# Fitting an antibody Fv to an acidic face of a winged helix regulator

A surface rich in carboxylates poses a chemical problem: a binder must replace the water around those charges while also accommodating the arginines and nonpolar patches between them. Such a site, formed mostly by helices, was the one addressed here on a winged helix-turn-helix transcriptional regulator from a Geminicoccaceae bacterium.

Target sequence: MSRLLDLEHFVPFRLNRLAGEISRRLSFVYGERFGIDIPQWRVIVTLGDGRNARAQDIANHTRMHKSSVSRAVSRLIARGLVERSSNDLDRREAPLQLTAEGERIFAELAPVVLDFEQCFLEGLEIGDRRSLQLLLDRLERKLGIGDT

Starting Fv: VH: DVQLQESGPSLVKPSQTLSLTCSVTGDSIRNQLWSWIRKFPGNRLEYMGYVSRRGRTFYNPSLKSRISITRDTSKNQYYLDLNSVTTEDTATYYCANEIKGYWGQGTLVTVSA VL: DIVLTQSPATLSVTPGNSVSLSCRASQSVRGSLHWYQQKSHESPRLLIKYATKRVSGIPSRFRGRGRGTRFRLSINSVETEDFGMYFCQQRFSQSDTFGGGTKLEIK

Structure prediction before any mutation:
Amino acid sequence: MSRLLDLEHFVPFRLNRLAGEISRRLSFVYGERFGIDIPQWRVIVTLGDGRNARAQDIANHTRMHKSSVSRAVSRLIARGLVERSSNDLDRREAPLQLTAEGERIFAELAPVVLDFEQCFLEGLEIGDRRSLQLLLDRLERKLGIGDT
Amino acid sequence: DVQLQESGPSLVKPSQTLSLTCSVTGDSIRNQLWSWIRKFPGNRLEYMGYVSRRGRTFYNPSLKSRISITRDTSKNQYYLDLNSVTTEDTATYYCANEIKGYWGQGTLVTVSA
Amino acid sequence: DIVLTQSPATLSVTPGNSVSLSCRASQSVRGSLHWYQQKSHESPRLLIKYATKRVSGIPSRFRGRGRGTRFRLSINSVETEDFGMYFCQQRFSQSDTFGGGTKLEIK
Repeated sequence: MSRLLDLEHFVPFRLNRLAGEISRRLSFVYGERFGIDIPQWRVIVTLGDGRNARAQDIANHTRMHKSSVSRAVSRLIARGLVERSSNDLDRREAPLQLTAEGERIFAELAPVVLDFEQCFLEGLEIGDRRSLQLLLDRLERKLGIGDT
Repeated sequence: DVQLQESGPSLVKPSQTLSLTCSVTGDSIRNQLWSWIRKFPGNRLEYMGYVSRRGRTFYNPSLKSRISITRDTSKNQYYLDLNSVTTEDTATYYCANEIKGYWGQGTLVTVSA
Repeated sequence: DIVLTQSPATLSVTPGNSVSLSCRASQSVRGSLHWYQQKSHESPRLLIKYATKRVSGIPSRFRGRGRGTRFRLSINSVETEDFGMYFCQQRFSQSDTFGGGTKLEIK
């Protein structure tokens, strides 16, 4: 009897499972070294390299629920890694940025996660790695994800 | 190859400002975080503070408002100023990016009347 | 501040034997613990970062282990060049701290 939905060939299911497994494995790398969890990691990288963003913008960029972003931001502020911009008006959604310590953590974290990516992609030829990026770009454009 | 070298006075009187320079070669100081670390008599190390890639600073709270770390990207140098020194500030001072394995040779600064 | 306590303060060993140096943190630093060697009249040398990752060029006889509050640096088959001071450093908190050091000396 044929199945109505073959999950092992259903691209949305496969991508979600793959992304979840990658995210889990990556979190062991940065979680052990820096004591941050997945939501905190996503906030830090969104604010990396001096970017400012409101919590709402982080949620939209990362596809995270607003409450998860709020909890992650609160914990990062308490740890001294994230701050509200001192030059903005006192509003509940003032832009966020990394502190000096947040910048230090991001600078140490970046090569670690890039090394993880390199190891993860090991065994794929350079042409296949390039094709993967192109396919992701095409799919993202189809869904209206990303800019220019 | 990145190299760091400290320079400055070896003797400073109490209540004066200790001022040191770190000259960096082999990379632009804008590309990395740069620290000051000191080693007291008796082999105790203290992390003093840093200047980040974007020019922001962090200072060890134990040094409070006595410390200032600045940089001059055109000279590829960064600096330590430590105000109101006492004999307890006698130490060997290192400029470093220690997690990258970059250390200067160290300079002994004695604070004495 | 997170206090790092290194023990023993001095460790005497005959070359060829193995040793283990301890670093204990007063509160969890997760894996953000780094090891340095400093020989007389030299600057510190980074050996191990993030508790377990040996830096390029460091001999395989050096091994780091631990997480949280308890960390160890092992040196298998100590060589004469290994004698000197060993420091641990935590970079988990804003106020980074170093341990008091362990002196590794020839017996």

Every structure, contact and judgment about binding below came from computational prediction, and none was measured. Binder residues carry H: for the heavy chain or L: for the light chain, while target residues have no prefix. Numbering runs sequentially along each chain rather than following an antibody scheme. Each design was compared with its parent, the best design up to that point.

## CDR-H2 and CDR-L3 around E101 and F34

With H:Y50G, predicted affinity was far lower. In the starting design, this CDR-H2 tyrosine lay against A100, E101 and R104, hydrogen bonding to the backbone of A100 and E101 and to the E101 side chain. The glycine variant could not be placed reliably on the target, suggesting that this parent depended on the ring and its hydroxyl to hold its position.

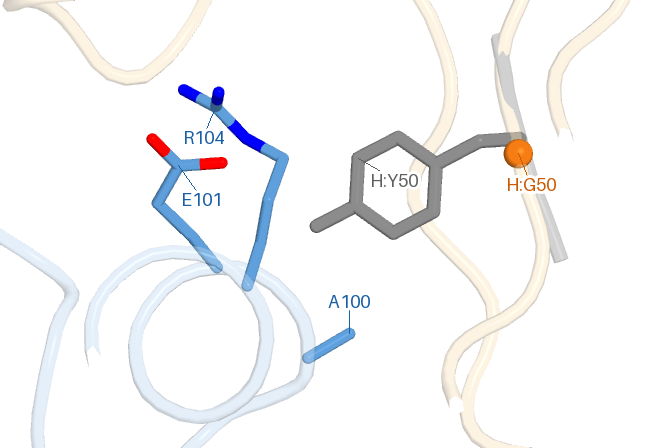
H:Y50G beside A100, E101 and R104, with the old side chain in gray, the new residue in orange and target residues in blue. In every panel, a dashed line is a polar contact in that particular model; only those that persist from model to model count as bonds in the text.

L:Q94E was predicted to impair binding severely. The CDR-L3 glutamine had rested against E101, and its replacement gave no dependable model of the complex. Glutamate has almost the same shape as glutamine, so repulsion between the new carboxylate and E101 was the likely cause.

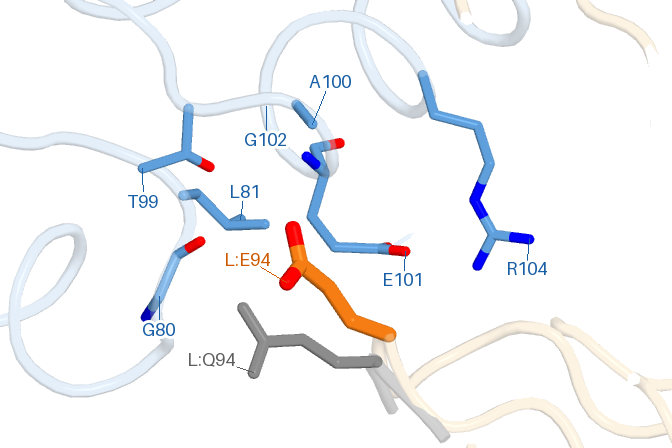
L:Q94E laid onto the parent's pose, near target residues including A100, E101 and R104.

The L:F92E design had much lower predicted affinity. In the parent, the CDR-L3 phenylalanine packed against F34 and R79; with glutamate, the binding arrangement became uncertain. A carboxylate was probably a poor partner for the F34 ring on an already acidic surface, even with R79 nearby.

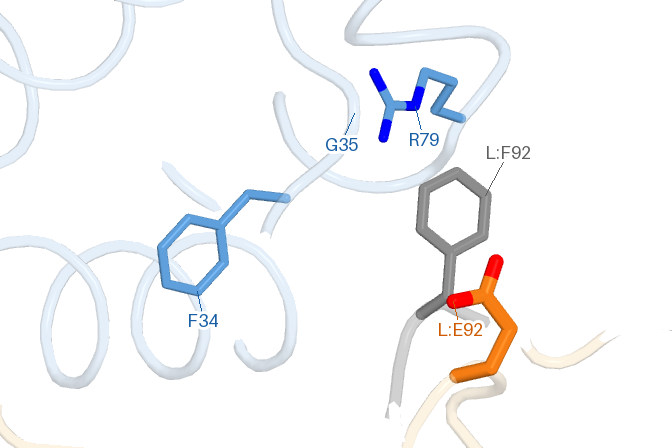
L:F92E with target residues F34, G35 and R79.

L:S93N left predicted affinity about the same. Serine had only grazed E101 and R104, whereas asparagine formed a hydrogen bond to R79, as did the backbone of neighboring L:F92. These bonds may have done little more than replace bonds to water. The change was not kept.

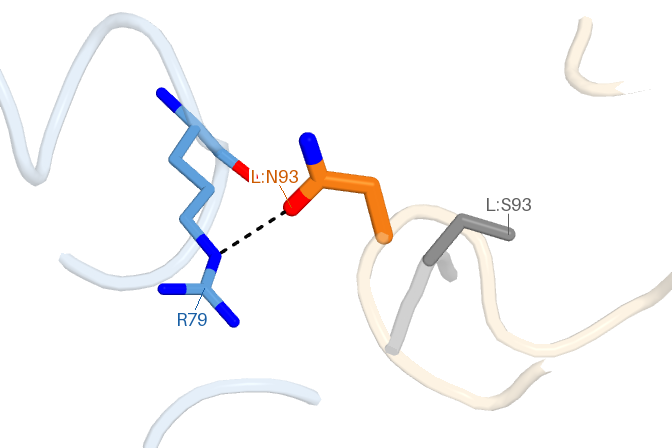
L:S93N with target residue R79.

Predicted binding was also essentially unchanged by L:F92P. Proline kept the contact with F34 and exchanged R79 for I105 and E108. Elsewhere, H:S52 packed against E103, H:I99 met A107 and H:E98 formed a salt bridge with R104. H:Y50 lost its bond to the E101 side chain, and L:K53 no longer sat near the like charge of R33. This broad rearrangement may have compensated for the missing aromatic ring. The starting design remained the parent.

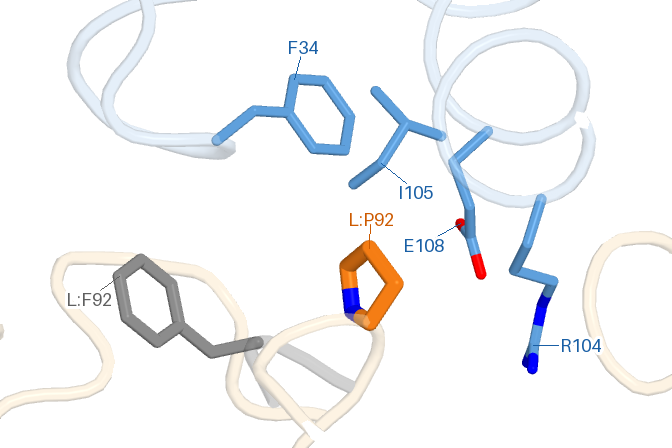
L:F92P with F34, R104, I105 and E108, the parent laid onto the new pose.

## CDR-H2 near E103 and CDR-L1 near E32

H:S52T was predicted to improve binding, and this design became the parent. Threonine preserved the hydrogen bond that serine had made to E103 and added packing against A100 and E103. Its extra methyl group apparently filled space beside the target helix without sacrificing the hydroxyl. The gain came despite lost contacts between H:F58 and E101 and between L:Y50 and F34.

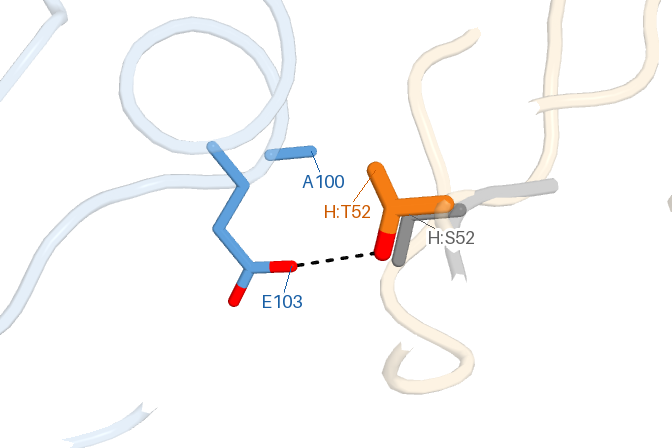
H:S52T with target residues A100 and E103.

L:G31W lowered predicted affinity. The CDR-L1 glycine had made a main-chain hydrogen bond with the backbone of E32. Tryptophan retained it, added another hydrogen bond to E32 and packed against that residue, so the contacts did not explain the decline. One possibility was that the loop favored a conformation more easily adopted by glycine.

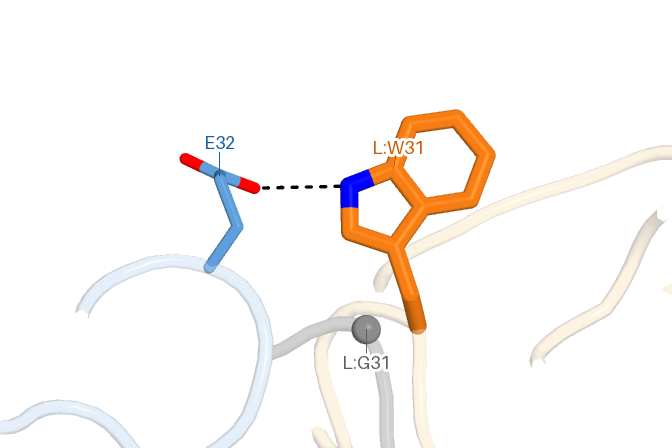
L:G31W with target residue E32.

For H:R54I, predicted affinity was lower than for the parent. Isoleucine touched D49, G50 and E103 just as arginine had, but H:T52 lost its hydrogen bond to E103 and L:R30 lost contact with G35. A positive charge probably suited the space between the acidic D49 and E103 better than a branched hydrocarbon did.

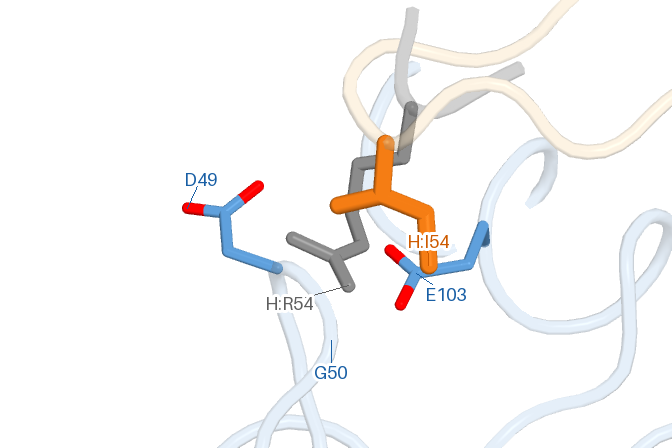
H:R54I with target residues D49, G50 and E103.

L:R30Y made no appreciable difference to predicted binding. Arginine had lain against G35 and hydrogen bonded to the backbone of the target's G31. Tyrosine gave up that bond and covered F34 as well as G35, while L:S32 gained a main-chain bond with R33 and L:Y50 regained F34. The gains and the loss seemed to balance, and the arginine was retained.

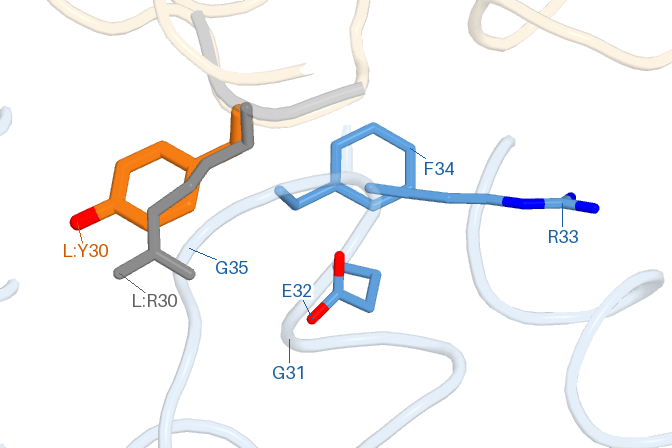
L:R30Y with the target segment from G31 to G35.

## CDR-L3 and CDR-H2 along the helix from A100 to E108

Predicted affinity fell sharply with L:R91W. The backbone hydrogen bond to R104 survived, but arginine's salt bridge with E108 gave way to simple packing. Covering that carboxylate while removing its counter-charge was probably costly. Neither relief from the like charge of R104 nor new contacts elsewhere, from H:R54 to the G48 backbone and from L:Y50 to F34, made up the difference.

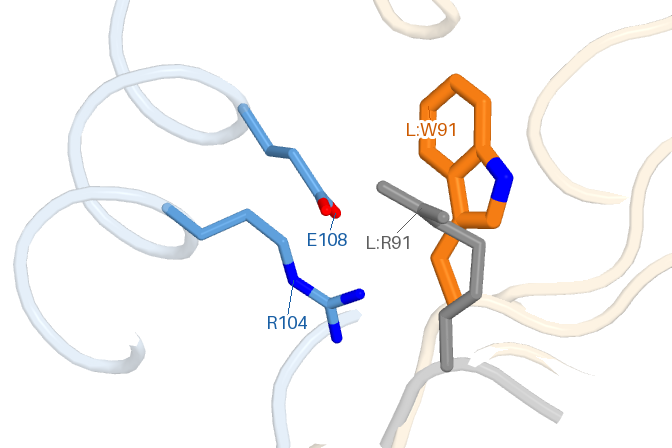
L:R91W with target residues R104 and E108.

The H:T57Q design was predicted to bind about as well as its parent and was not carried forward. Threonine and glutamine each made only glancing contact with A100. This CDR-H2 position appeared too peripheral for a longer polar side chain to find a partner.

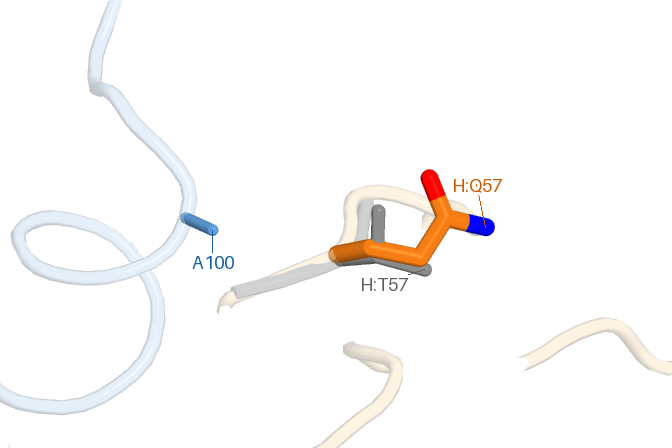
H:T57Q with target residue A100.

L:D96N gave higher predicted affinity and joined H:S52T in the parent. Although the aspartate had formed a salt bridge with R104 in the starting design, it had no persistent target contact after H:S52T, and asparagine merely brushed R104. New packing appeared elsewhere, with H:L33 on A107, H:R56 on Q97 and L:S32 on F34, while framework residue L:R67 lost its salt bridge with E32. Removing a negative charge that no longer had a target partner may have eased the approach to this acidic face.

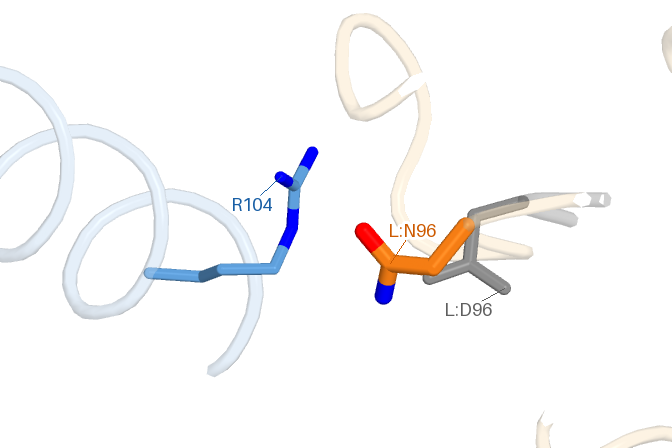
L:D96N with R104, the parent laid onto the new pose.

L:F92D was predicted to impair binding. In this parent, phenylalanine packed against F34 and its backbone hydrogen bonded to R104. Aspartate did neither, only skimming E101 and R104. CDR-L1 also loosened: L:G31 lost its bond with E32, L:S32 lost R33 and F34, and L:R30 came near the like charge of R79. A restored salt bridge from L:R67 to E32 and a bond from H:R54 to the backbone of the target's L47 did not compensate. As with glutamate, an acid seemed ill suited to this position.

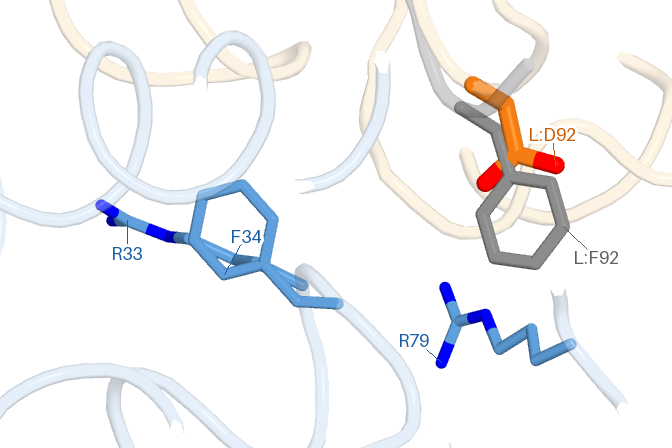
L:F92D with target residues R33, F34 and R79.

## CDR-H2, CDR-H3 and CDR-L3 around R104

Made in the H:S52T/L:D96N parent, H:Y50G left predicted affinity roughly level. Here the tyrosine packed against A100 and R104 and bonded to the A100 backbone, but it no longer engaged E101. Glycine made no lasting contact, and H:F58 took up packing on R104. Also lost were the packing of H:T52 on A100 and hydrogen bonds from the H:R54 backbone to E103 and from H:R56 to Q97. The contrast with the same change in the starting design suggested that the interface had come to rely less on this tyrosine. The glycine was not adopted.

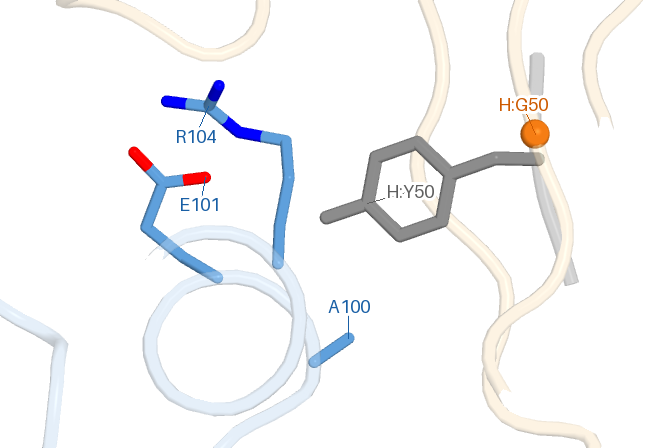
H:Y50G in the H:S52T/L:D96N parent, with A100, E101 and R104.

Predicted affinity rose with H:E98L, which was carried forward. Neither glutamate nor leucine at this CDR-H3 position stayed in contact with the target. H:R54 gained a hydrogen bond to the backbone of the target's L47, and L:S32 lost its packing on F34, shifts that did not clearly account for the result. As with L:D96N, shedding a negative charge may have reduced longer-range repulsion, although an effect on loop shape was also possible.

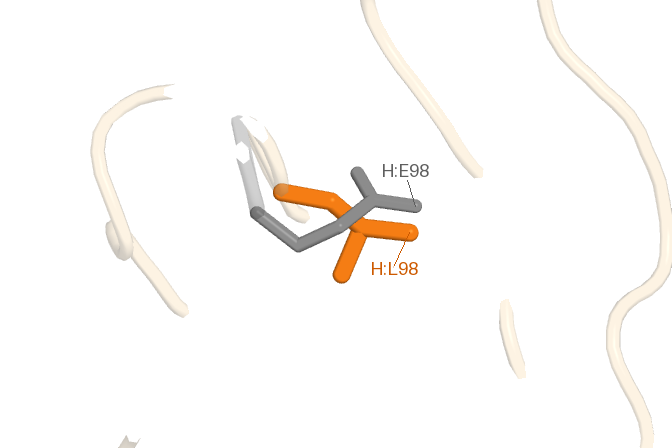
H:E98L, with no target residue near enough to be drawn.

With L:F92I, predicted affinity was far lower. Isoleucine kept phenylalanine's contact with F34 and its backbone bond to R104, and the L:S93 backbone gained a bond to R104, so the contacts left the loss unexplained. Since proline had been tolerated in an earlier parent, shape or backbone preference may have mattered here; being nonpolar was evidently not enough.

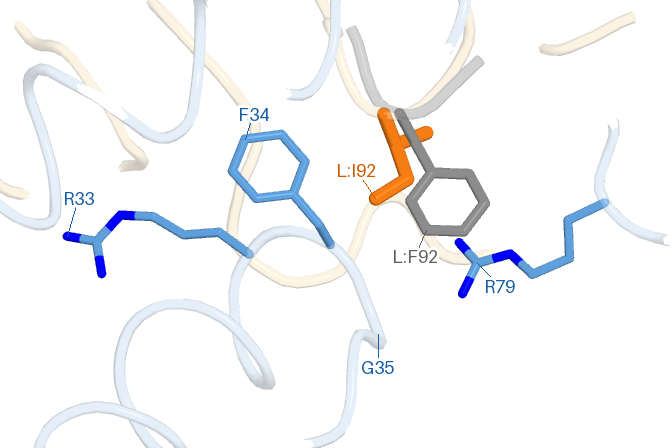
L:F92I with target residues R33, F34, G35 and R79.

## The interface as a whole

The best design overall was H:S52T/H:E98L/L:D96N. Its predicted affinity was far higher than that of the starting Fv, and its interface was modelled with confidence.

Final Fv: VH: DVQLQESGPSLVKPSQTLSLTCSVTGDSIRNQLWSWIRKFPGNRLEYMGYVTRRGRTFYNPSLKSRISITRDTSKNQYYLDLNSVTTEDTATYYCANLIKGYWGQGTLVTVSA VL: DIVLTQSPATLSVTPGNSVSLSCRASQSVRGSLHWYQQKSHESPRLLIKYATKRVSGIPSRFRGRGRGTRFRLSINSVETEDFGMYFCQQRFSQSNTFGGGTKLEIK

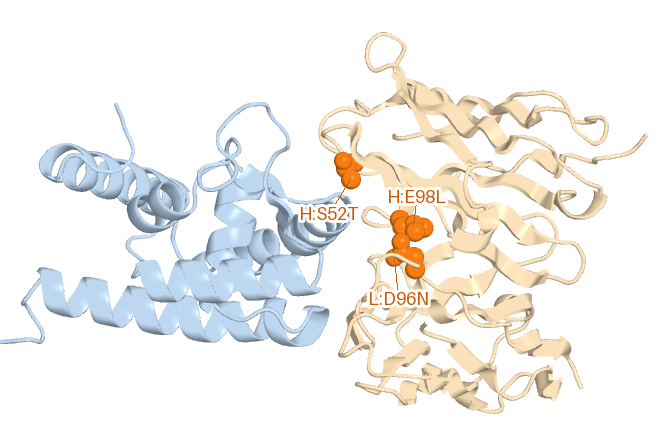
The final complex, with the target in pale blue, the binder in pale orange and the side chains that differ from the start as orange spheres.

The predictions favored positive side chains facing the target's carboxylates, most clearly L:R91 at E108 and also H:R54 near E103. Salt bridges from H:R56 to E83, L:K53 to D115 and L:R67 to E32 fitted this pattern in the final model, though those positions were never varied. Beside A100 and E103, threonine was preferred to serine at H:52, supplying packing along with a hydroxyl. Neutral side chains were favored over acids at L:94, L:96 and H:98, where glutamine, asparagine and leucine served, respectively.

The predictions also supported keeping glycine at L:31 and phenylalanine at L:92 against F34, where proline was the only tolerated substitute among those tried. Tyrosine at H:50 was the safer choice, although its importance depended on the parent. They argued against acids or isoleucine at L:92, tryptophan at L:31, an acid facing E101, and hydrophobic replacements for L:R91 or H:R54. Extra contacts alone were an unreliable guide to higher predicted affinity.